# Side-chain replacements in a nanobody against a Bacillales cytosolic protein

The target is a cytosolic protein from Bacillales, or possibly one domain of it.

Target sequence: MYINMYDQQEETVTRFVGFVGNHRWDLAITQTQHFYGKCLVINIQSGRSAILNKEDLEEDKRHILAAQFGLTDEEETDELAEFLLGNLPQ

Starting nanobody, numbered sequentially along the chain: QVQLQESGGGSVQPGGSLTLSCAASGYTFSDYVMGWFRQAPGKENEGVAAIFQTGKVTTYADSVKGRFTISRDNAKDTVYLRMNSLKPEDTAIYYCASWGYDADRGIYKQYWGQGTQVTVSS

Computed backbone of the complex, before any changes:
């Protein structure tokens, strides 16, 4: 038997931001009502994405963030996390 | 109102050291990237160092790597720039800056201090 879990349409604001710290990042950040107040964050260069809020960026969860974005370097993961801490609403 | 107040500038001989401080008020300091920029006479403003919100990630201009150290104390709403092995080419007005994205309002915010002079000469 087939049923939809959801099928919704939403007009969203997507912010495209490129920044250079120790690494170069090209990100898309979409605010949406669909994911429990979290944002869809896409690394444009890698094509990897995650559904994130500020709680997901805490030190003890950064290993999860690294896996989501295919990052093996702790310094690179911290740079993404620290940037997102200043760029997500919640 | 947001205020960024630099201090610690002055004159020093080549090879000397100075530490700049920047005290912030009027906003949630820990939510913002902090940094130092400088402008020498007749030159464009250049980035010197930046430090992300928790202090774990720092970046430096190539010209100051290994000589300058940026740090922040979020309990005191203060950012520091420790400058060692100073050279005449480090002579400039140094500006504290704060920037971040206010996602609740959808706007980018940027704040600047008034600047402090650093002079490196014999």
């Amino acid at each position: 038997m087939y049923i939809n879990m959801y099928d919704q349409q939403e007009e969203t604001v997507t912010r495209f931001v490129g920044f250079v710290g120790n690494h170069r990042w090209d990100l898309a950040i979409t605010q949406t009502q669909h994911f429990y107040g979290k944002c869809l964050v896409i690394n444009i260069q890698s094509g990897r994405s995650a559904i994130l809020n500020k709680e997901d960026l805490e030190e003890d969860k950064r290993h999860i963030l690294a896996a989501q974005f295919g990052l093996t370097d702790e310094e690179e993961t911290d740079e993404l996390a620290e940037f997102l801490l200043g760029n997500l609403p919640q | 109102q947001v205020q960024l107040q630099e201090s610690g500038g002055g004159s020093v001989q080549p090879g000397g050291s100075l530490t700049l401080s920047c005290a912030a008020s009027g906003y949630t300091f820990s939510d913002y990237v902090m940094g130092w920029f400088r402008q020498a006479p007749g030159k464009e403003n250049e980035g010197v160092a930046a430090i992300f919100q928790t202090g774990k990630v720092t970046t430096y201009a190539d010209s100051v790597k290994g000589r300058f150290t940026i740090s922040r104390d979020n309990a005191k709403d203060t950012v520091y720039l420790r400058m060692n092995s100073l050279k005449p080419e480090d002579t400039a007005i140094y500006y504290c800056a704060s920037w971040g994205y206010d996602a609740d309002r959808g706007i980018y915010k940027q704040y600047w201090g008034q600047g402090t002079q650093v002079t490196v000469s014999s």

All structures and effects on binding described here are computed, not measured.

## Binder positions 59 and 101 and nearby residues

The first candidate carries T59S, and predicted binding worsens. The binder's Thr59, in CDR2, rests against the target's Gly21, whereas the serine variant cannot be placed reliably on the target. Serine keeps the hydroxyl but lacks the methyl group, which may be needed to cover the surface at glycine.

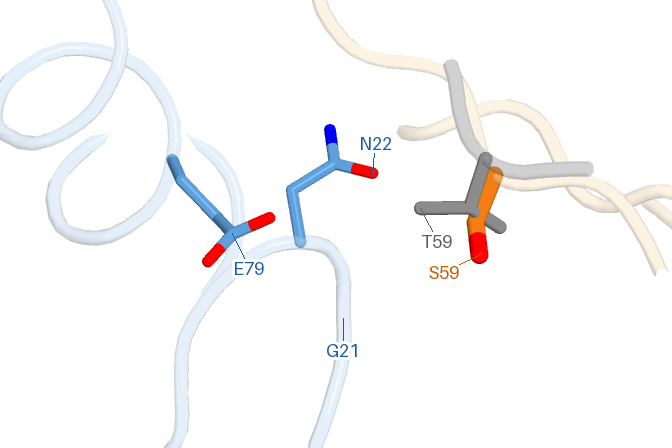
T59S near target Gly21, Asn22 and Glu79, with the old side chain gray, the new one orange and target residues blue. Only one of the repeated predictions is pictured each time, with dashes for its possible hydrogen bonds; the text counts only contacts that most of the models share.

Bearing Q53E + Y101F, the binder is predicted to bind less strongly. Its Gln53, in CDR2, grazes target Glu82, Leu85 and Gly86, while Tyr101, in CDR3, lies against target Arg15 and Asn87. The variant's placement is uncertain. Either a negative charge near Glu82 or the missing tyrosine hydroxyl could be responsible.

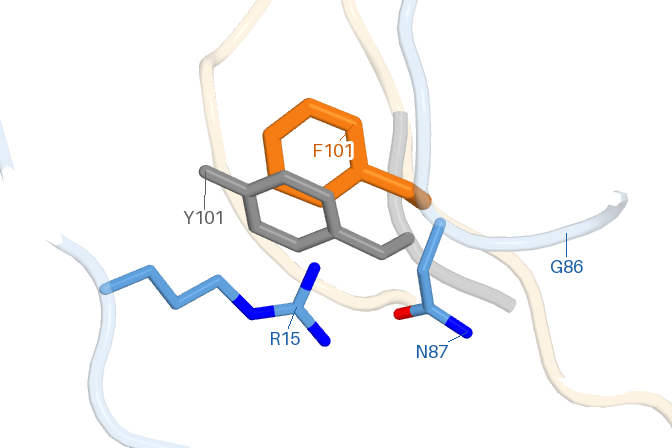
Y101F, laid onto the parent's pose, near target Arg15, Gly86 and Asn87.

Next, T59H + Y101T lowers predicted binding. The replacements alter the contacts with target Gly21 and Arg15 together, and no dependable complex emerges, so their effects cannot be separated.

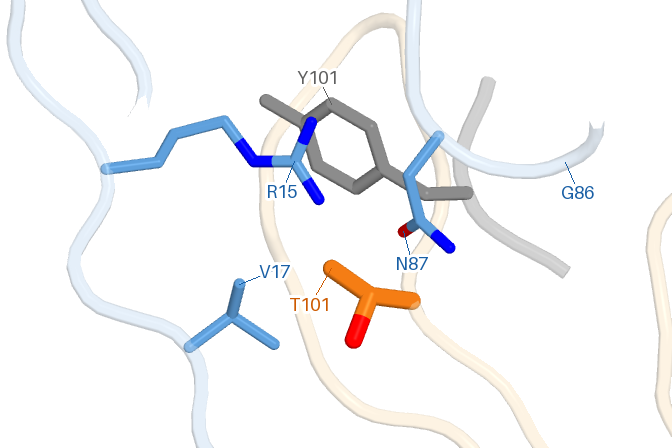
Y101T near target Arg15, Val17, Gly86 and Asn87.

The Y101H variant's affinity is estimated to be lower than that of the parent sequence, the best design so far. Its binding geometry is unresolved. Histidine is aromatic but smaller than tyrosine, and may cover target Arg15 and Asn87 less well.

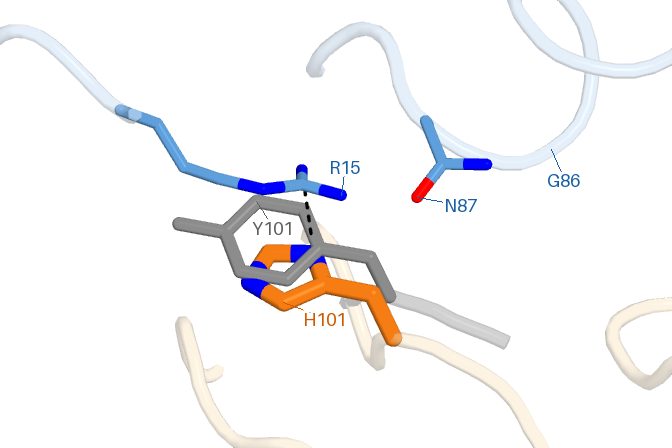
Y101H near target Arg15, Gly86 and Asn87.

Of the parent sequence and the F52H + Y101Q variant, the better predicted binder is the parent. Its Phe52, in CDR2, presses against target Glu82 and Phe83. The variant has no well-defined position on the target; a more polar ring at 52 and the loss of the ring at 101 are both plausible causes.

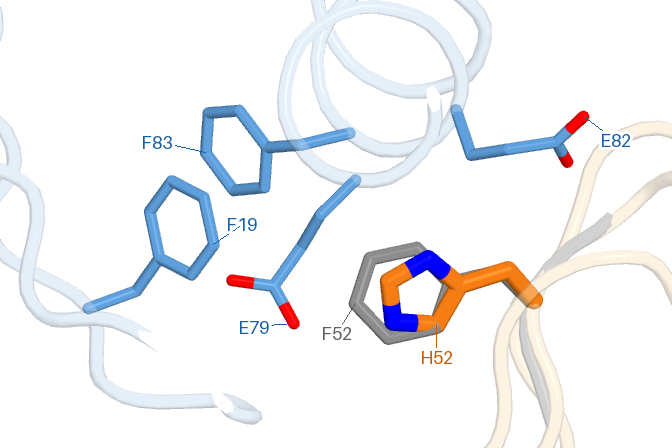
F52H, laid onto the parent's pose, near target Phe19, Glu79, Glu82 and Phe83.

## Binder Lys56 and the acidic patch

For K56E, predicted binding worsens. Lys56, in CDR2, forms salt bridges with target Glu59, Glu74 and Asp78, despite the like charge of target Arg62 nearby. The variant cannot be positioned with confidence, probably because glutamate exchanges those attractions for repulsion.

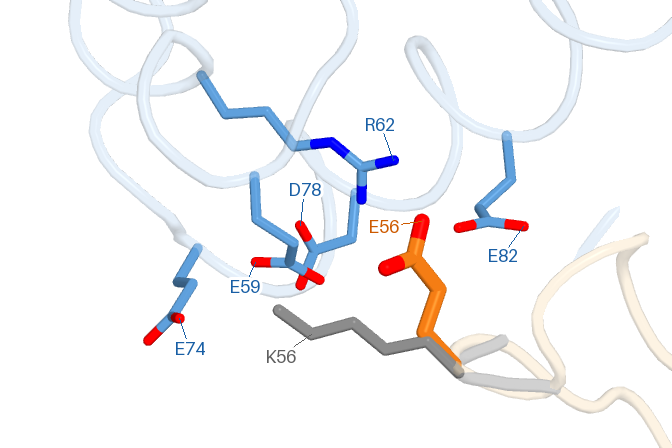
K56E, laid onto the parent's pose, near target Glu59, Arg62, Glu74, Asp78 and Glu82.

With K56R, the binder is expected to bind less strongly, and its placement is again doubtful. Arginine retains the positive charge, so charge alone seems insufficient. Its broad guanidinium group may fit among the carboxylates, and beside target Arg62, less well than lysine's compact amino group. The starting design remains the parent sequence.

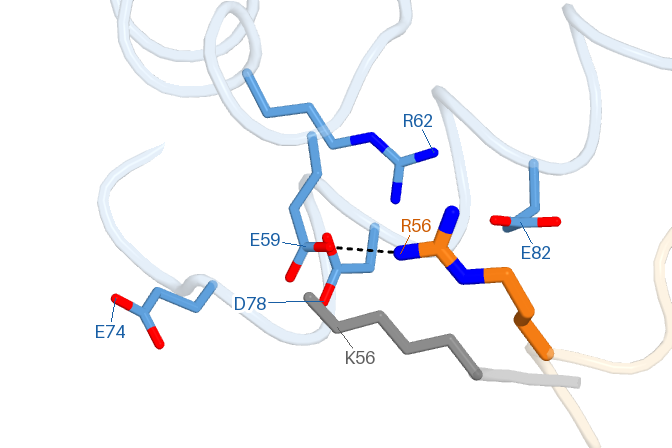
K56R near target Glu59, Arg62, Glu74, Asp78 and Glu82.

## The Gly21 surface and the CDR3 loop

Here T59I raises predicted binding and is carried forward. Isoleucine meets target Gly21 just as threonine does. It keeps the branch at the beta carbon but replaces the hydroxyl with hydrocarbon. Together with the serine result, this suggests that the surface favors nonpolar packing.

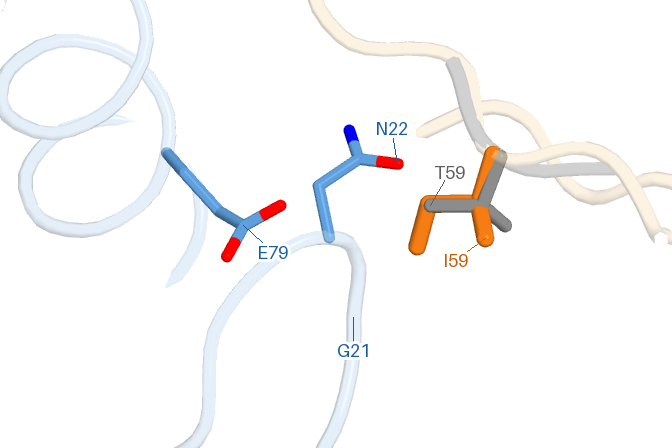
T59I near target Gly21, Asn22 and Glu79.

The affinity of the Y101Q variant is estimated to fall below that of the new parent sequence. Tyr101 lies against target Arg15 in this parent, while the glutamine variant yields no trustworthy arrangement. Glutamine can form hydrogen bonds, but presumably cannot substitute for a broad aromatic face beside arginine.

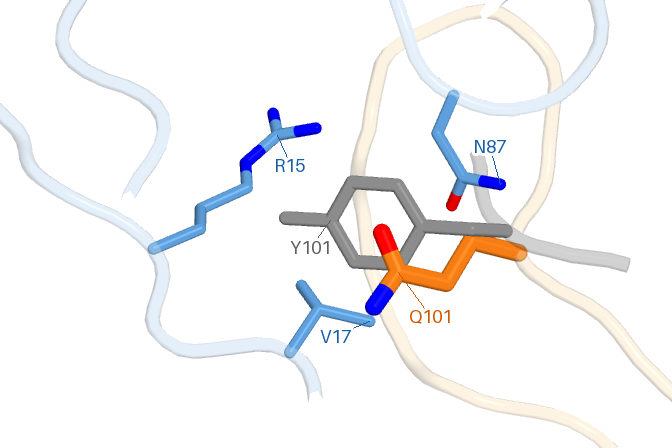
Y101Q near target Arg15, Val17 and Asn87.

Between the parent sequence and the I107E variant, neither is clearly the better predicted binder. Neither side chain at this CDR3 position makes lasting contact with the target, which probably explains why so large a chemical change is tolerated. Ile107 stays.

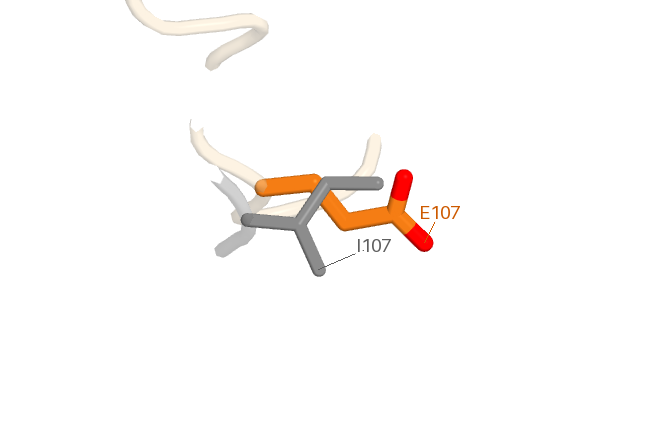
I107E, with no target residue close enough to be drawn.

With A103F, predicted binding holds about level. Ala103, in CDR3, touches target Pro89, and phenylalanine extends the contact to Asn87 and Leu88. The wider contact brings no evident gain, so alanine is retained.

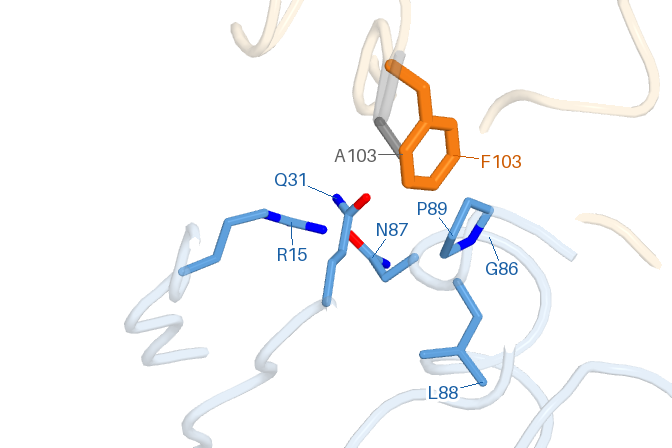
A103F near target Arg15, Gln31, Gly86, Asn87, Leu88 and Pro89.

## Charge and packing across CDR2 and CDR3

Carrying K56Q, the binder is predicted to bind far less strongly. In the current parent sequence, Lys56 pairs with target Glu59 and Asp78. Neutral glutamine cannot form these salt bridges, and no credible complex results. Taken together, the replacements at 56 suggest that both lysine's charge and its shape matter.

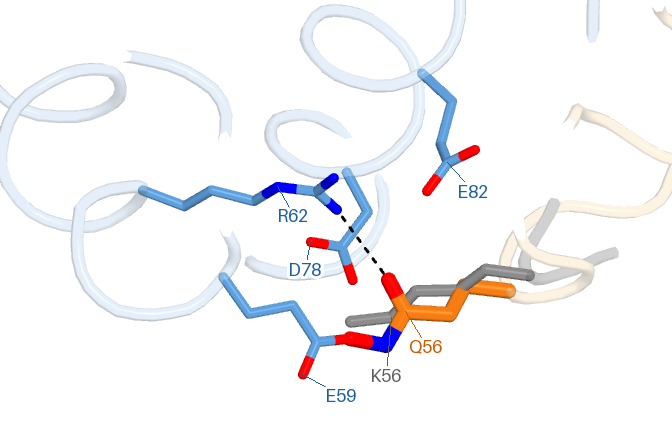
K56Q near target Glu59, Arg62, Asp78 and Glu82.

The pair Q53A + A103S lowers predicted binding. Alanine at 53 gives up glutamine's light contact with target Glu82 and Gly86, while serine at 103 still touches target Pro89. The cost could lie in the lost contact or in a hydroxyl beside the nonpolar proline ring.

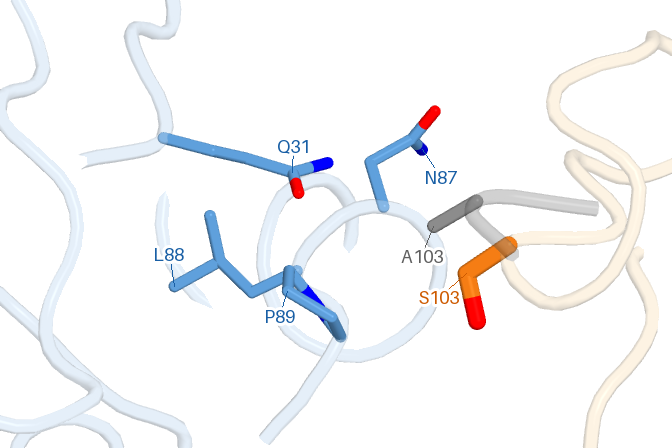
A103S near target Gln31, Asn87, Leu88 and Pro89.

The I59V + D104N variant's affinity is estimated to exceed that of the parent sequence, and both replacements are kept. Valine preserves the branched, nonpolar contact with target Gly21. In CDR3, Asp104 has no persistent partner, whereas Asn104 settles against target Pro89. Removing a negative charge may also help against this acidic target, but neither replacement can be credited alone.

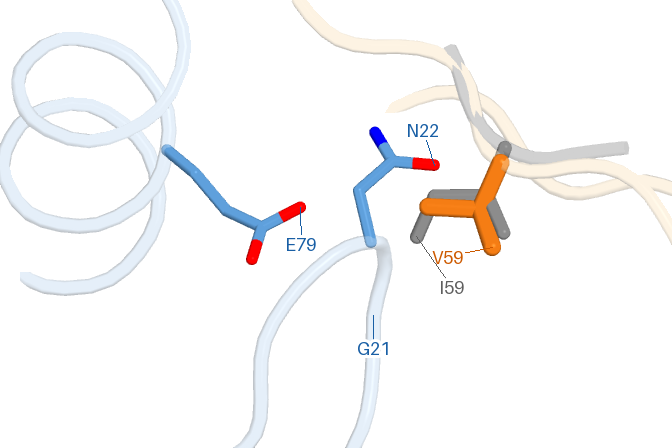
I59V near target Gly21, Asn22 and Glu79.

Of this parent sequence and the T54R variant, the better predicted binder is the variant, which becomes the parent. Thr54, in CDR2, touches and hydrogen-bonds to target Glu82. Arginine forms a salt bridge with that residue and also reaches target Leu85. These gains appear to outweigh its proximity to target Arg62 and the loss of packing between binder Lys56 and target Glu59, and between binder Val57 and target Asp78.

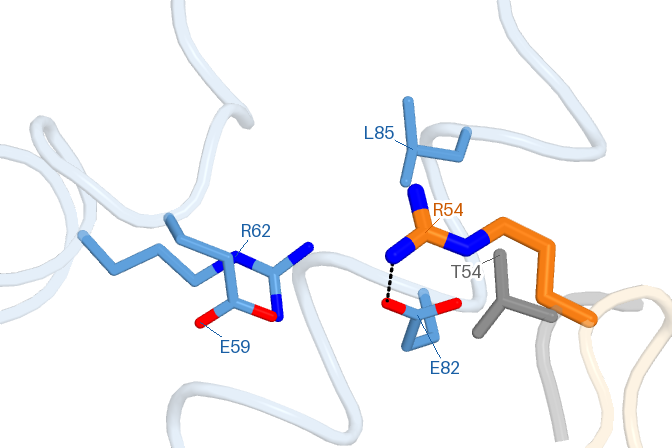
T54R near target Glu59, Arg62, Glu82 and Leu85.

For Q53M + V59Y, predicted binding worsens. Met53 sits against target Gly86, which glutamine only brushes, and Tyr59 keeps the Gly21 contact while adding a hydrogen bond to target Glu79. Elsewhere, binder Asp31 pairs with target Lys54, and binder Phe52 reaches target Phe19. However, binder Arg54 trades its salt bridge with target Glu82 for one with Glu58, no longer lying near Arg62, and Lys56 loses its packing on Glu82. The larger side chains may shift the binder into a less favorable fit.

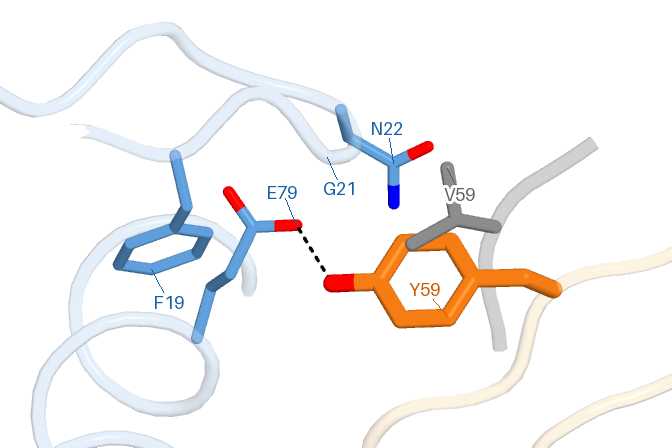
V59Y near target Phe19, Gly21, Asn22 and Glu79.

## What the target asks of a binder

The best design carries T54R + T59V + D104N and is predicted to bind far better than the starting nanobody, with a confidently modelled interface.

Final sequence: QVQLQESGGGSVQPGGSLTLSCAASGYTFSDYVMGWFRQAPGKENEGVAAIFQRGKVTVYADSVKGRFTISRDNAKDTVYLRMNSLKPEDTAIYYCASWGYDANRGIYKQYWGQGTQVTVSS

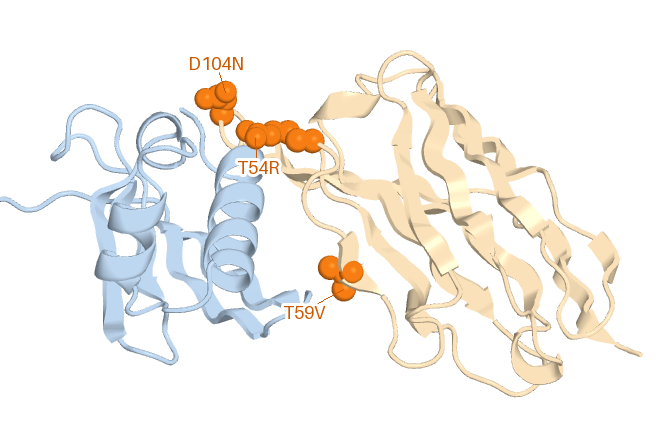
The whole final complex, with the target pale blue, the binder pale orange and side chains that differ from the start as orange spheres.

In CDR2, the predictions favor two positive side chains facing the target's acidic residues: arginine at 54 for Glu82, and specifically lysine at 56 for Glu59 and Asp78. Around them, binder Phe52 covers target Glu82 and Phe83, Val57 meets Glu79 and Glu82, and the Thr58 backbone hydrogen-bonds to Asn22. Position 59 is best served by a branched, nonpolar side chain, valine or isoleucine, against target Gly21.

In CDR3, they favor tyrosine at 101 against target Arg15. Alanine suffices at 103, where it touches target Leu88 and Pro89 and its backbone hydrogen-bonds to Gln31. Asn104 adds contact with Pro89, although its separate contribution is unknown.

The predictions argue against replacing Lys56 or Tyr101, even with similar residues, and against serine at 59. Rings at 59 and changes to Phe52 or Gln53 also fare poorly, though only tested in pairs. Extra contacts, as Phe103 and Tyr59 show, do not by themselves mean stronger predicted binding.